Designing a minibinder against the PpiC domain of PrsA

A surface that mixes oily side chains with charged and polar groups poses a chemical problem: a binder must cover the former without stripping water from the latter and leaving them unpaired. Our example is the PpiC domain of the foldase PrsA from Clostridium tetani, faced with an 80-residue minibinder. Every structure and every verdict on binding here is computed, not measured.

Target sequence: KPTFHAQHVLVKTEEEAKKVKARLDKGEDIKKIAKELSIDPSAKENSGDLGKAPYSSMVKPFADAIVKLNKGEISQPVKSQFGYHVIKLID

Starting binder: MKKKKSLYELLNDPEYIELFKDVLDIFKEIAKEEGLEGDYENIDEERIYRRVKRRWREKGGEEEIDFNFFIMIVVYAINN

A model of the two together, with the target as the first chain:
Amino acid sequence: KPTFHAQHVLVKTEEEAKKVKARLDKGEDIKKIAKELSIDPSAKENSGDLGKAPYSSMVKPFADAIVKLNKGEISQPVKSQFGYHVIKLID
Amino acid sequence: MKKKKSLYELLNDPEYIELFKDVLDIFKEIAKEEGLEGDYENIDEERIYRRVKRRWREKGGEEEIDFNFFIMIVVYAINN
């Protein structure tokens, strides 16, 4: 049963997500961006770190994006019912 | 120290899903009362948030409804 370790920033719009992606690509710290901008209610506590989680338990758009990422890579904006995710695959 | 559950873990938690649905229902009630159905993108977020929190407590809700949770509810309502 495959697992992965990912971190994300969840924002309301695609345009906000594109800005987050650009900041991350420039090397800004995802933990700071998540605490600053993420609407994920848990981000204040965990900085958007999702921990190690089974692939099969994730919402489908998120899971589909993860399988396309290499370690350390930052996704394009990924839409879900809750807004737009920018995902970093940590391991 | 162990951190609180991630959003992923929360979205798989039946109690959290029930909370989400209950607060979403309250948001939709208040939006209807204010004539905002179909216009959720343009609401006064801070004012509606306070109304949602008040009604949640009036209905016996004990959990604190933080602002980000409320915004996630609004975004969900826009998309569904």
């Amino acid at each position: 049963k495959p697992t992965f370790h990912a971190q994300h920033v969840l924002v309301k719009t695609e345009e906000e997500a594109k800005k987050v992606k650009a900041r991350l690509d420039k090397g800004e710290d995802i933990k700071k961006i998540a605490k600053e901008l993420s609407i994920d209610p848990s981000a204040k506590e965990n900085s958007g770190d999702l921990g190690k989680a089974p692939y099969s338990s994730m919402v489908k758009p998120f899971a589909d994006a993860i399988v396309k990422l290499n370690k350390g890579e930052i996704s394009q904006p990924v839409k879900s019912q809750f807004g737009y995710h920018v995902i970093k695959l940590i391991d | 120290m162990k951190k609180k559950k991630s959003l992923y873990e929360l979205l798989n938690d039946p109690e959290y899903i029930e909370l989400f649905k209950d607060v979403l229902d309250i948001f939709k009630e208040i939006a209807k009362e204010e004539g905002l159905e179909g216009d959720y993108e343009n609401i006064d977020e801070e004012r509606i948030y306070r109304r949602v929190k008040r009604r949640w407590r009036e209905k016996g809700g004990e959990e604190e409804i933080d602002f980000n949770f409320f915004i996630m509810i609004v975004v969900y309502a826009i998309n569904n």

The binder meets the target mainly through helices 1 and 4. Each variant is made from, and compared with, the best sequence so far, called the working design.

1. In binder helix 4 we swap Ile71 to Val and Val75 to Trp. Ile71 rests against target Lys12 and Ile39, and Val75 against Lys12 and Phe82. Predicted binding is greatly reduced, and no reliable complex emerges. Tryptophan may be too bulky, or valine too short to replace isoleucine.

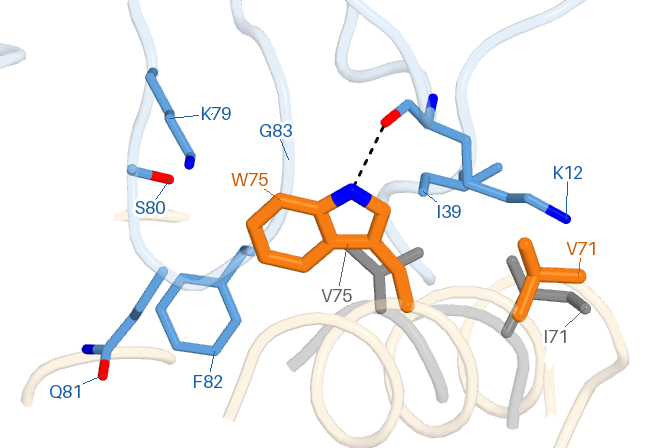
Val75 to Trp and Ile71 to Val near target Lys12, Ile39 and Phe82, with old side chains gray, new ones orange and target residues blue. The close-ups each come from a single predicted structure, whose polar contacts are dashed; the text counts only contacts that most of the models share.

2. The same helix takes Phe69 to Val and Ile71 to Glu. Phe69 lies against target Pro41, and Ile71 against Lys12 and Ile39. The variant ranks much lower, with its placement uncertain. Shrinking one hydrophobic side chain and charging another probably undermines the packing on these loops.

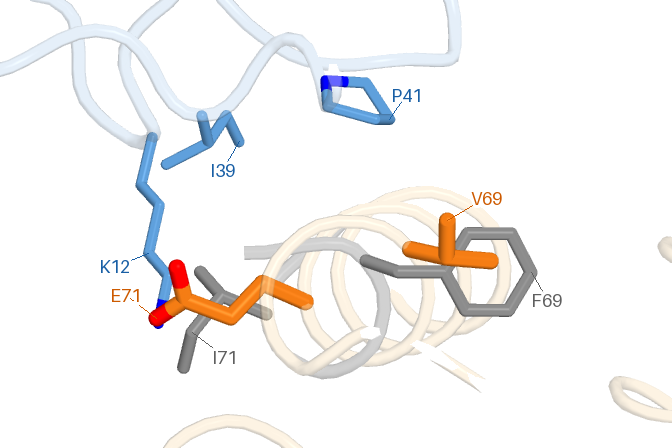
Ile71 to Glu and Phe69 to Val beside target Lys12, Ile39 and Pro41.

3. Next come Glu45 to Phe in binder helix 3 and Asp66 to Ala in a loop. The glutamate forms a salt bridge with target Lys12, while the aspartate only grazes Pro41. Predicted affinity decreases sharply. There is no dependable model, but phenylalanine cannot make the salt bridge, which may contribute.

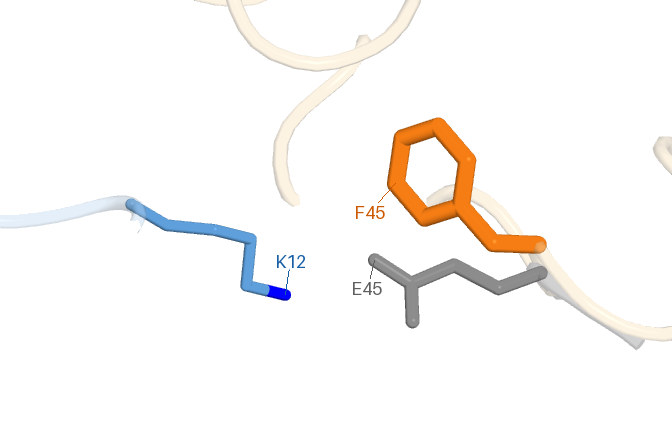
Binder Glu45 to Phe near target Lys12, overlaid on the earlier pose.

4. We swap Asn12 to His in helix 1 and Asn68 to Trp in helix 4. These asparagines hydrogen-bond to the target backbone at Ser57 and Ser38, respectively. The pair is predicted to weaken binding greatly, and the complex is left ill-defined. Larger rings may be unable to reproduce the geometry of the small amides.

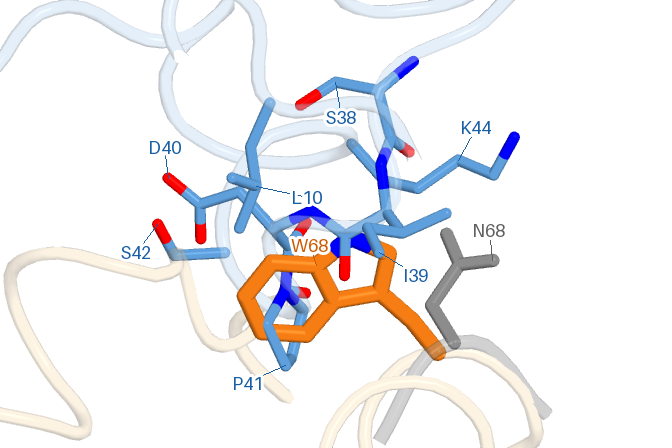
Asn68 to Trp near target Ser38, Ile39 and Pro41, overlaid on the earlier pose.

5. Val75 to Thr is made alone, where the valine meets target Lys12 and Phe82. Predicted binding is essentially unchanged, and the swap is not kept. Threonine brushes target Lys12, Ile39, Gln81, Phe82 and Gly83. Its shape is close to valine's, which probably explains the tolerance.

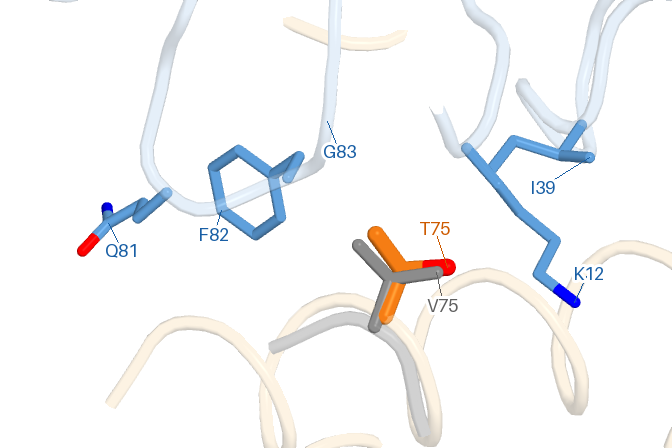
Val75 to Thr among target Lys12, Ile39, Gln81 and Phe82.

6. This variant combines Leu7 to Val in helix 1 with Asn68 to Glu. Leu7 contacts target Asp40 and has a backbone hydrogen bond with Ser42; Asn68 bonds to the Ser38 backbone and touches Ile39. It ranks lower, and its contacts cannot be assigned with confidence. Valine's shorter reach or the loss of asparagine's hydrogen-bond donor could be responsible.

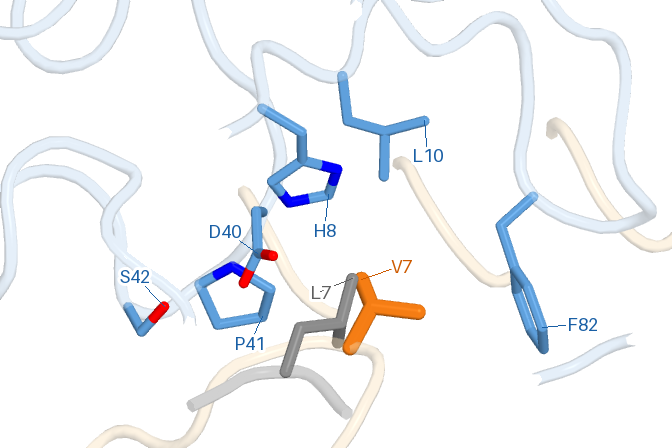
Leu7 to Val near target Asp40, Pro41 and Ser42.

7. We swap Leu11 to Arg in helix 1 and the terminal Asn80 to Leu. Leu11 leans on target Phe82, whereas Asn80 scarcely reaches Gln81. Predicted affinity decreases steeply, with no clear docking arrangement. One plausible cost is putting a strongly hydrated charge where leucine covers an aromatic ring.

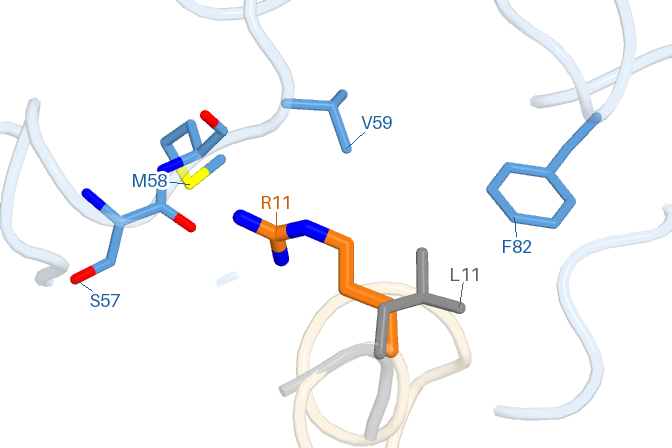
Leu11 to Arg near target Met58, Val59 and Phe82, overlaid on the earlier pose.

8. Leu7 to Ile accompanies Val75 to Thr. The leucine meets target Asp40 and Ser42, the valine Lys12 and Phe82. Predicted binding is reduced. Ile7 now has a backbone hydrogen bond with Asp40 and touches Phe82, while Thr75 rests on Lys12. Binder Leu10 and Leu11 gain target Phe82 and Val59, respectively, but binder Ser6 loses Leu50. Since the threonine alone is neutral, an unfavorable adjustment of helix 1 around isoleucine seems likely.

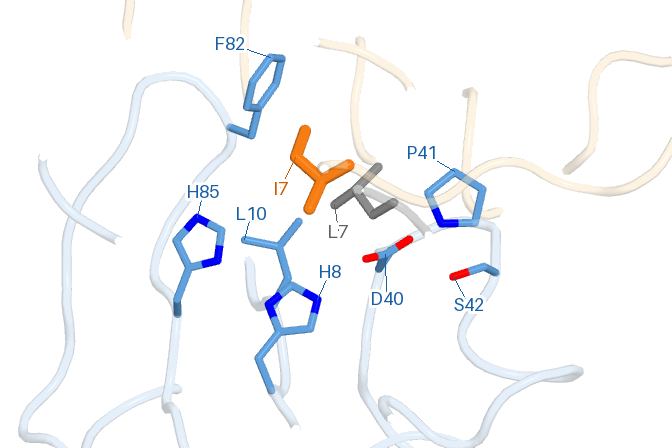
Leu7 to Ile near target Asp40, Ser42 and Phe82.

9. Asn68 to Asp accompanies Val75 to Thr, altering residues that meet target Ser38 and Ile39, and Lys12 and Phe82, respectively. The variant ranks lower. Asp68 touches Pro41 without the Ser38 hydrogen bond, and Thr75 contacts Lys12 and Ile39. Among other shifts, binder Phe69 leaves Pro41 and binder Asn80 bonds to the Gln81 backbone. Aspartate cannot donate a hydrogen bond to a backbone carbonyl, a likely problem shared with glutamate. The starting sequence remains the working design.

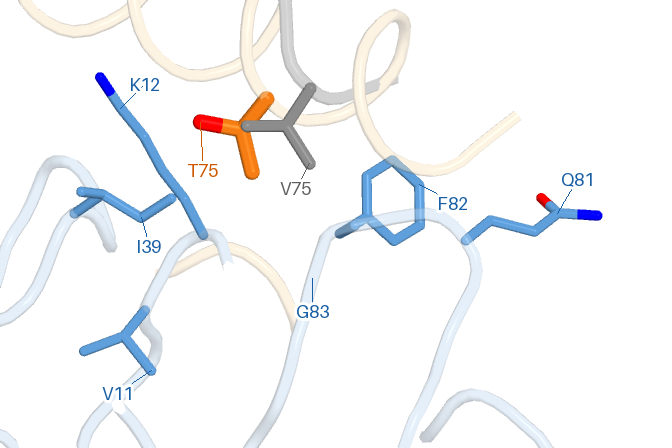
Val75 to Thr near target Lys12, Ile39 and Phe82.

10. We swap Tyr8 to Trp in helix 1 and Met72 to Phe in helix 4. Tyr8 lies across target Leu50, Ala53, Pro54, Ser57 and Met58; Met72 touches Pro41 and Phe82. Predicted binding is greatly improved, and this becomes the working design. Trp8 contacts Leu50, Met58, Val59 and Phe62, and Phe72 adds target Leu10 to methionine's partners, although binder Ile71 loses Lys12. Both rings plausibly fill hydrophobic space better, but their contributions cannot be separated.

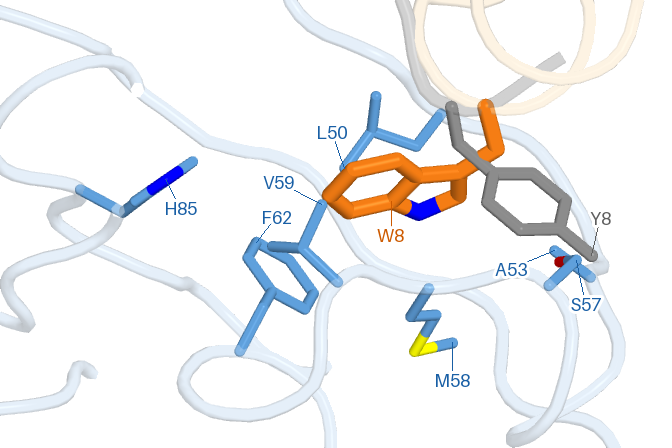
Tyr8 to Trp among target Leu50, Met58, Val59 and Phe62.

11. Trp8 to Asp replaces the ring lying against target Leu50, Met58, Val59 and Phe62. Predicted affinity decreases drastically, and no trustworthy pose remains. A small carboxylate would presumably leave this oily patch unfilled and be costly to bury.

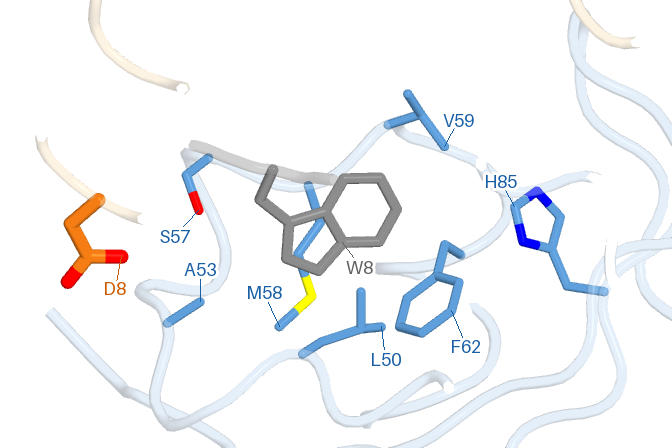
Trp8 to Asp near target Leu50, Met58 and Phe62, overlaid on the earlier pose.

12. Helix 4 takes Val75 to Thr and Tyr76 to Phe. In the working design, Val75 touches target Lys12, Ile39 and Phe82, and Tyr76 lies against Gln81 and Phe82. The variant ranks higher, and both swaps are carried forward. Thr75 retains Lys12 and Ile39, while Phe76 keeps both of tyrosine's partners. The starting hydrogen bond from Tyr76 to Gln81 is already absent, so its hydroxyl may be dispensable, though neither swap is tested alone in this background.

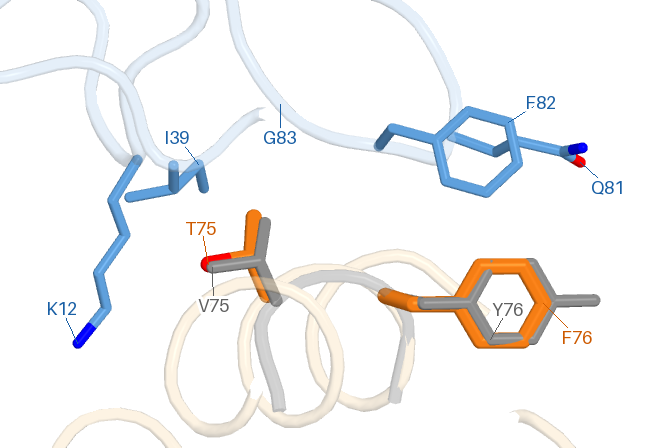
Val75 to Thr and Tyr76 to Phe beside target Lys12, Ile39, Gln81 and Phe82.

13. Phe72 to Ile alters the residue nestled among target Leu10, Pro41 and Phe82. This is predicted to weaken binding severely, leaving the bound arrangement uncertain. Hydrophobicity alone seems insufficient: branched isoleucine probably lacks the reach of either phenylalanine or methionine.

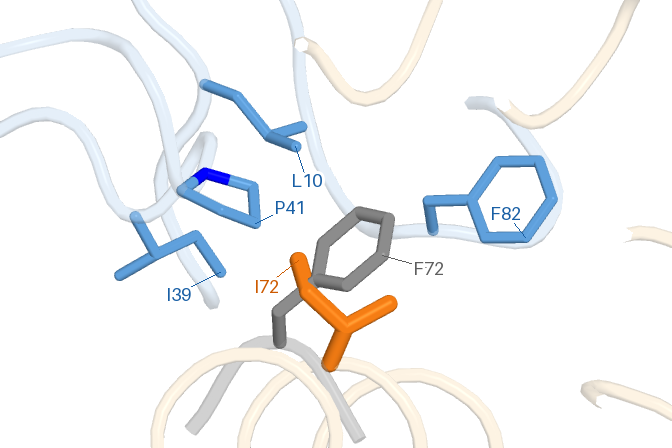
Phe72 to Ile among target Leu10, Ile39, Pro41 and Phe82.

14. We swap Leu7 to Lys, where the leucine rests on target Asp40. The variant ranks far lower and yields no convincing complex. A nearby acid does not guarantee a useful salt bridge. With valine and isoleucine also appearing in lower-ranked variants, this position seems to favor both leucine's shape and its lack of charge.

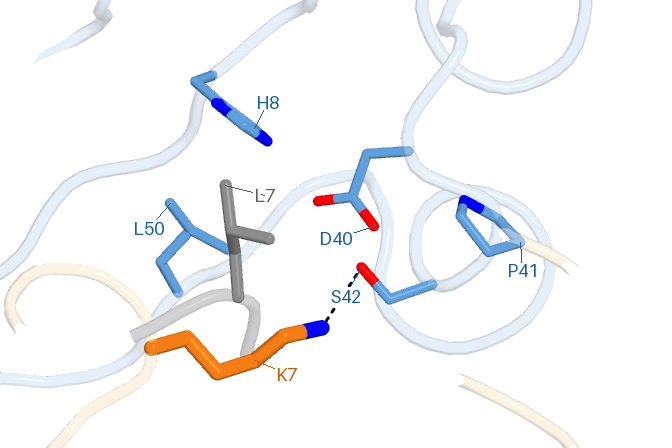
Leu7 to Lys near target His8, Asp40 and Ser42.

15. Lys2 to Ser shortens a binder loop residue that touches target Asn46. Predicted binding is about unchanged, and lysine stays. Serine makes no persistent contact, suggesting that this peripheral interaction contributes little.

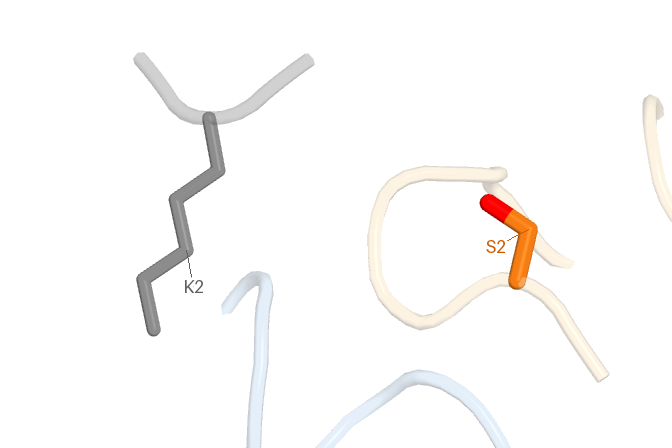
Lys2 to Ser, with the old binder overlaid on the new pose and no target residue close enough to draw.

16. Tyr16 to Phe removes a hydroxyl from a helix 2 ring lying on target Pro41. Predicted affinity increases, and the swap joins the working design. Phe16 keeps Pro41, while binder Ile71 regains target Lys12 and binder Phe72 gains Ile39. The less polar ring may let the neighboring helix settle closer.

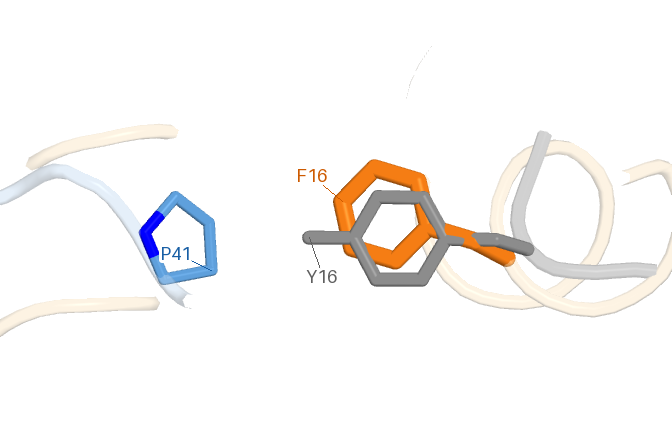
Tyr16 to Phe beside target Pro41.

17. We swap Phe27 to Leu in binder helix 2 and Glu45 to Asp in helix 3. Phe27 has no lasting target contact, and the glutamate pairs with target Lys12. Predicted binding is effectively unchanged, so neither swap is kept. Leu27 stays clear of the target and Asp45 preserves the salt bridge, suggesting that charge matters more than length there.

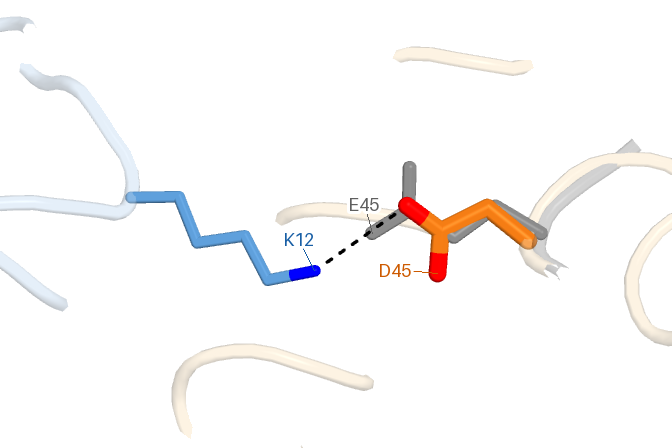
Binder Glu45 to Asp beside target Lys12.

The best design overall is variant 16, which ranks far higher than the start and has a confidently predicted interface. It carries Tyr8 to Trp, Tyr16 to Phe, Met72 to Phe, Val75 to Thr and Tyr76 to Phe.

Final binder: MKKKKSLWELLNDPEFIELFKDVLDIFKEIAKEEGLEGDYENIDEERIYRRVKRRWREKGGEEEIDFNFFIFIVTFAINN

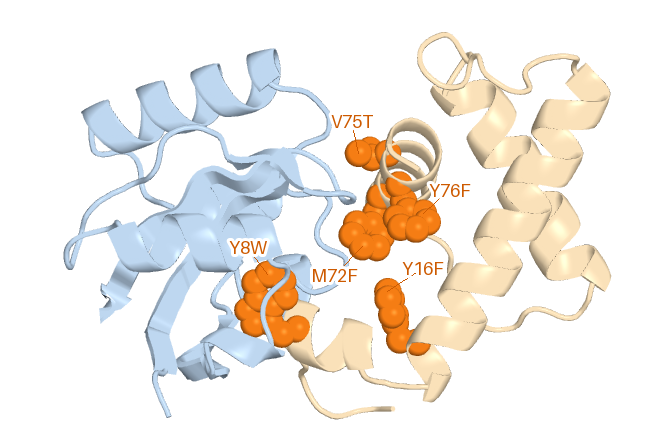
The final complex, with the target pale blue, the binder pale orange and side chains that differ from the start as orange spheres.

For this target, the predictions favor an aromatic interface. Binder Trp8 covers target Leu50, Met58, Val59 and Phe62, and binder Phe72 spans target Leu10, Ile39, Pro41 and Phe82. Phenylalanines at binder positions 16 and 76 cover target Pro41 and the Gln81–Phe82 loop, respectively. Around these, the favored binder keeps leucines at 7 and 11, Phe69, Ile71 and a compact valine or threonine at 75. It also keeps a hydrogen-bond donor at 68 for the target Ser38 backbone and an acid at 45 for target Lys12, although several of these preferences rest on paired swaps. The predictions argue against charge at binder positions 7 and 8 and a short branched residue at 72. More tentatively, they disfavor charge at 11, 68 and 71, and bulky rings at 68 and 75.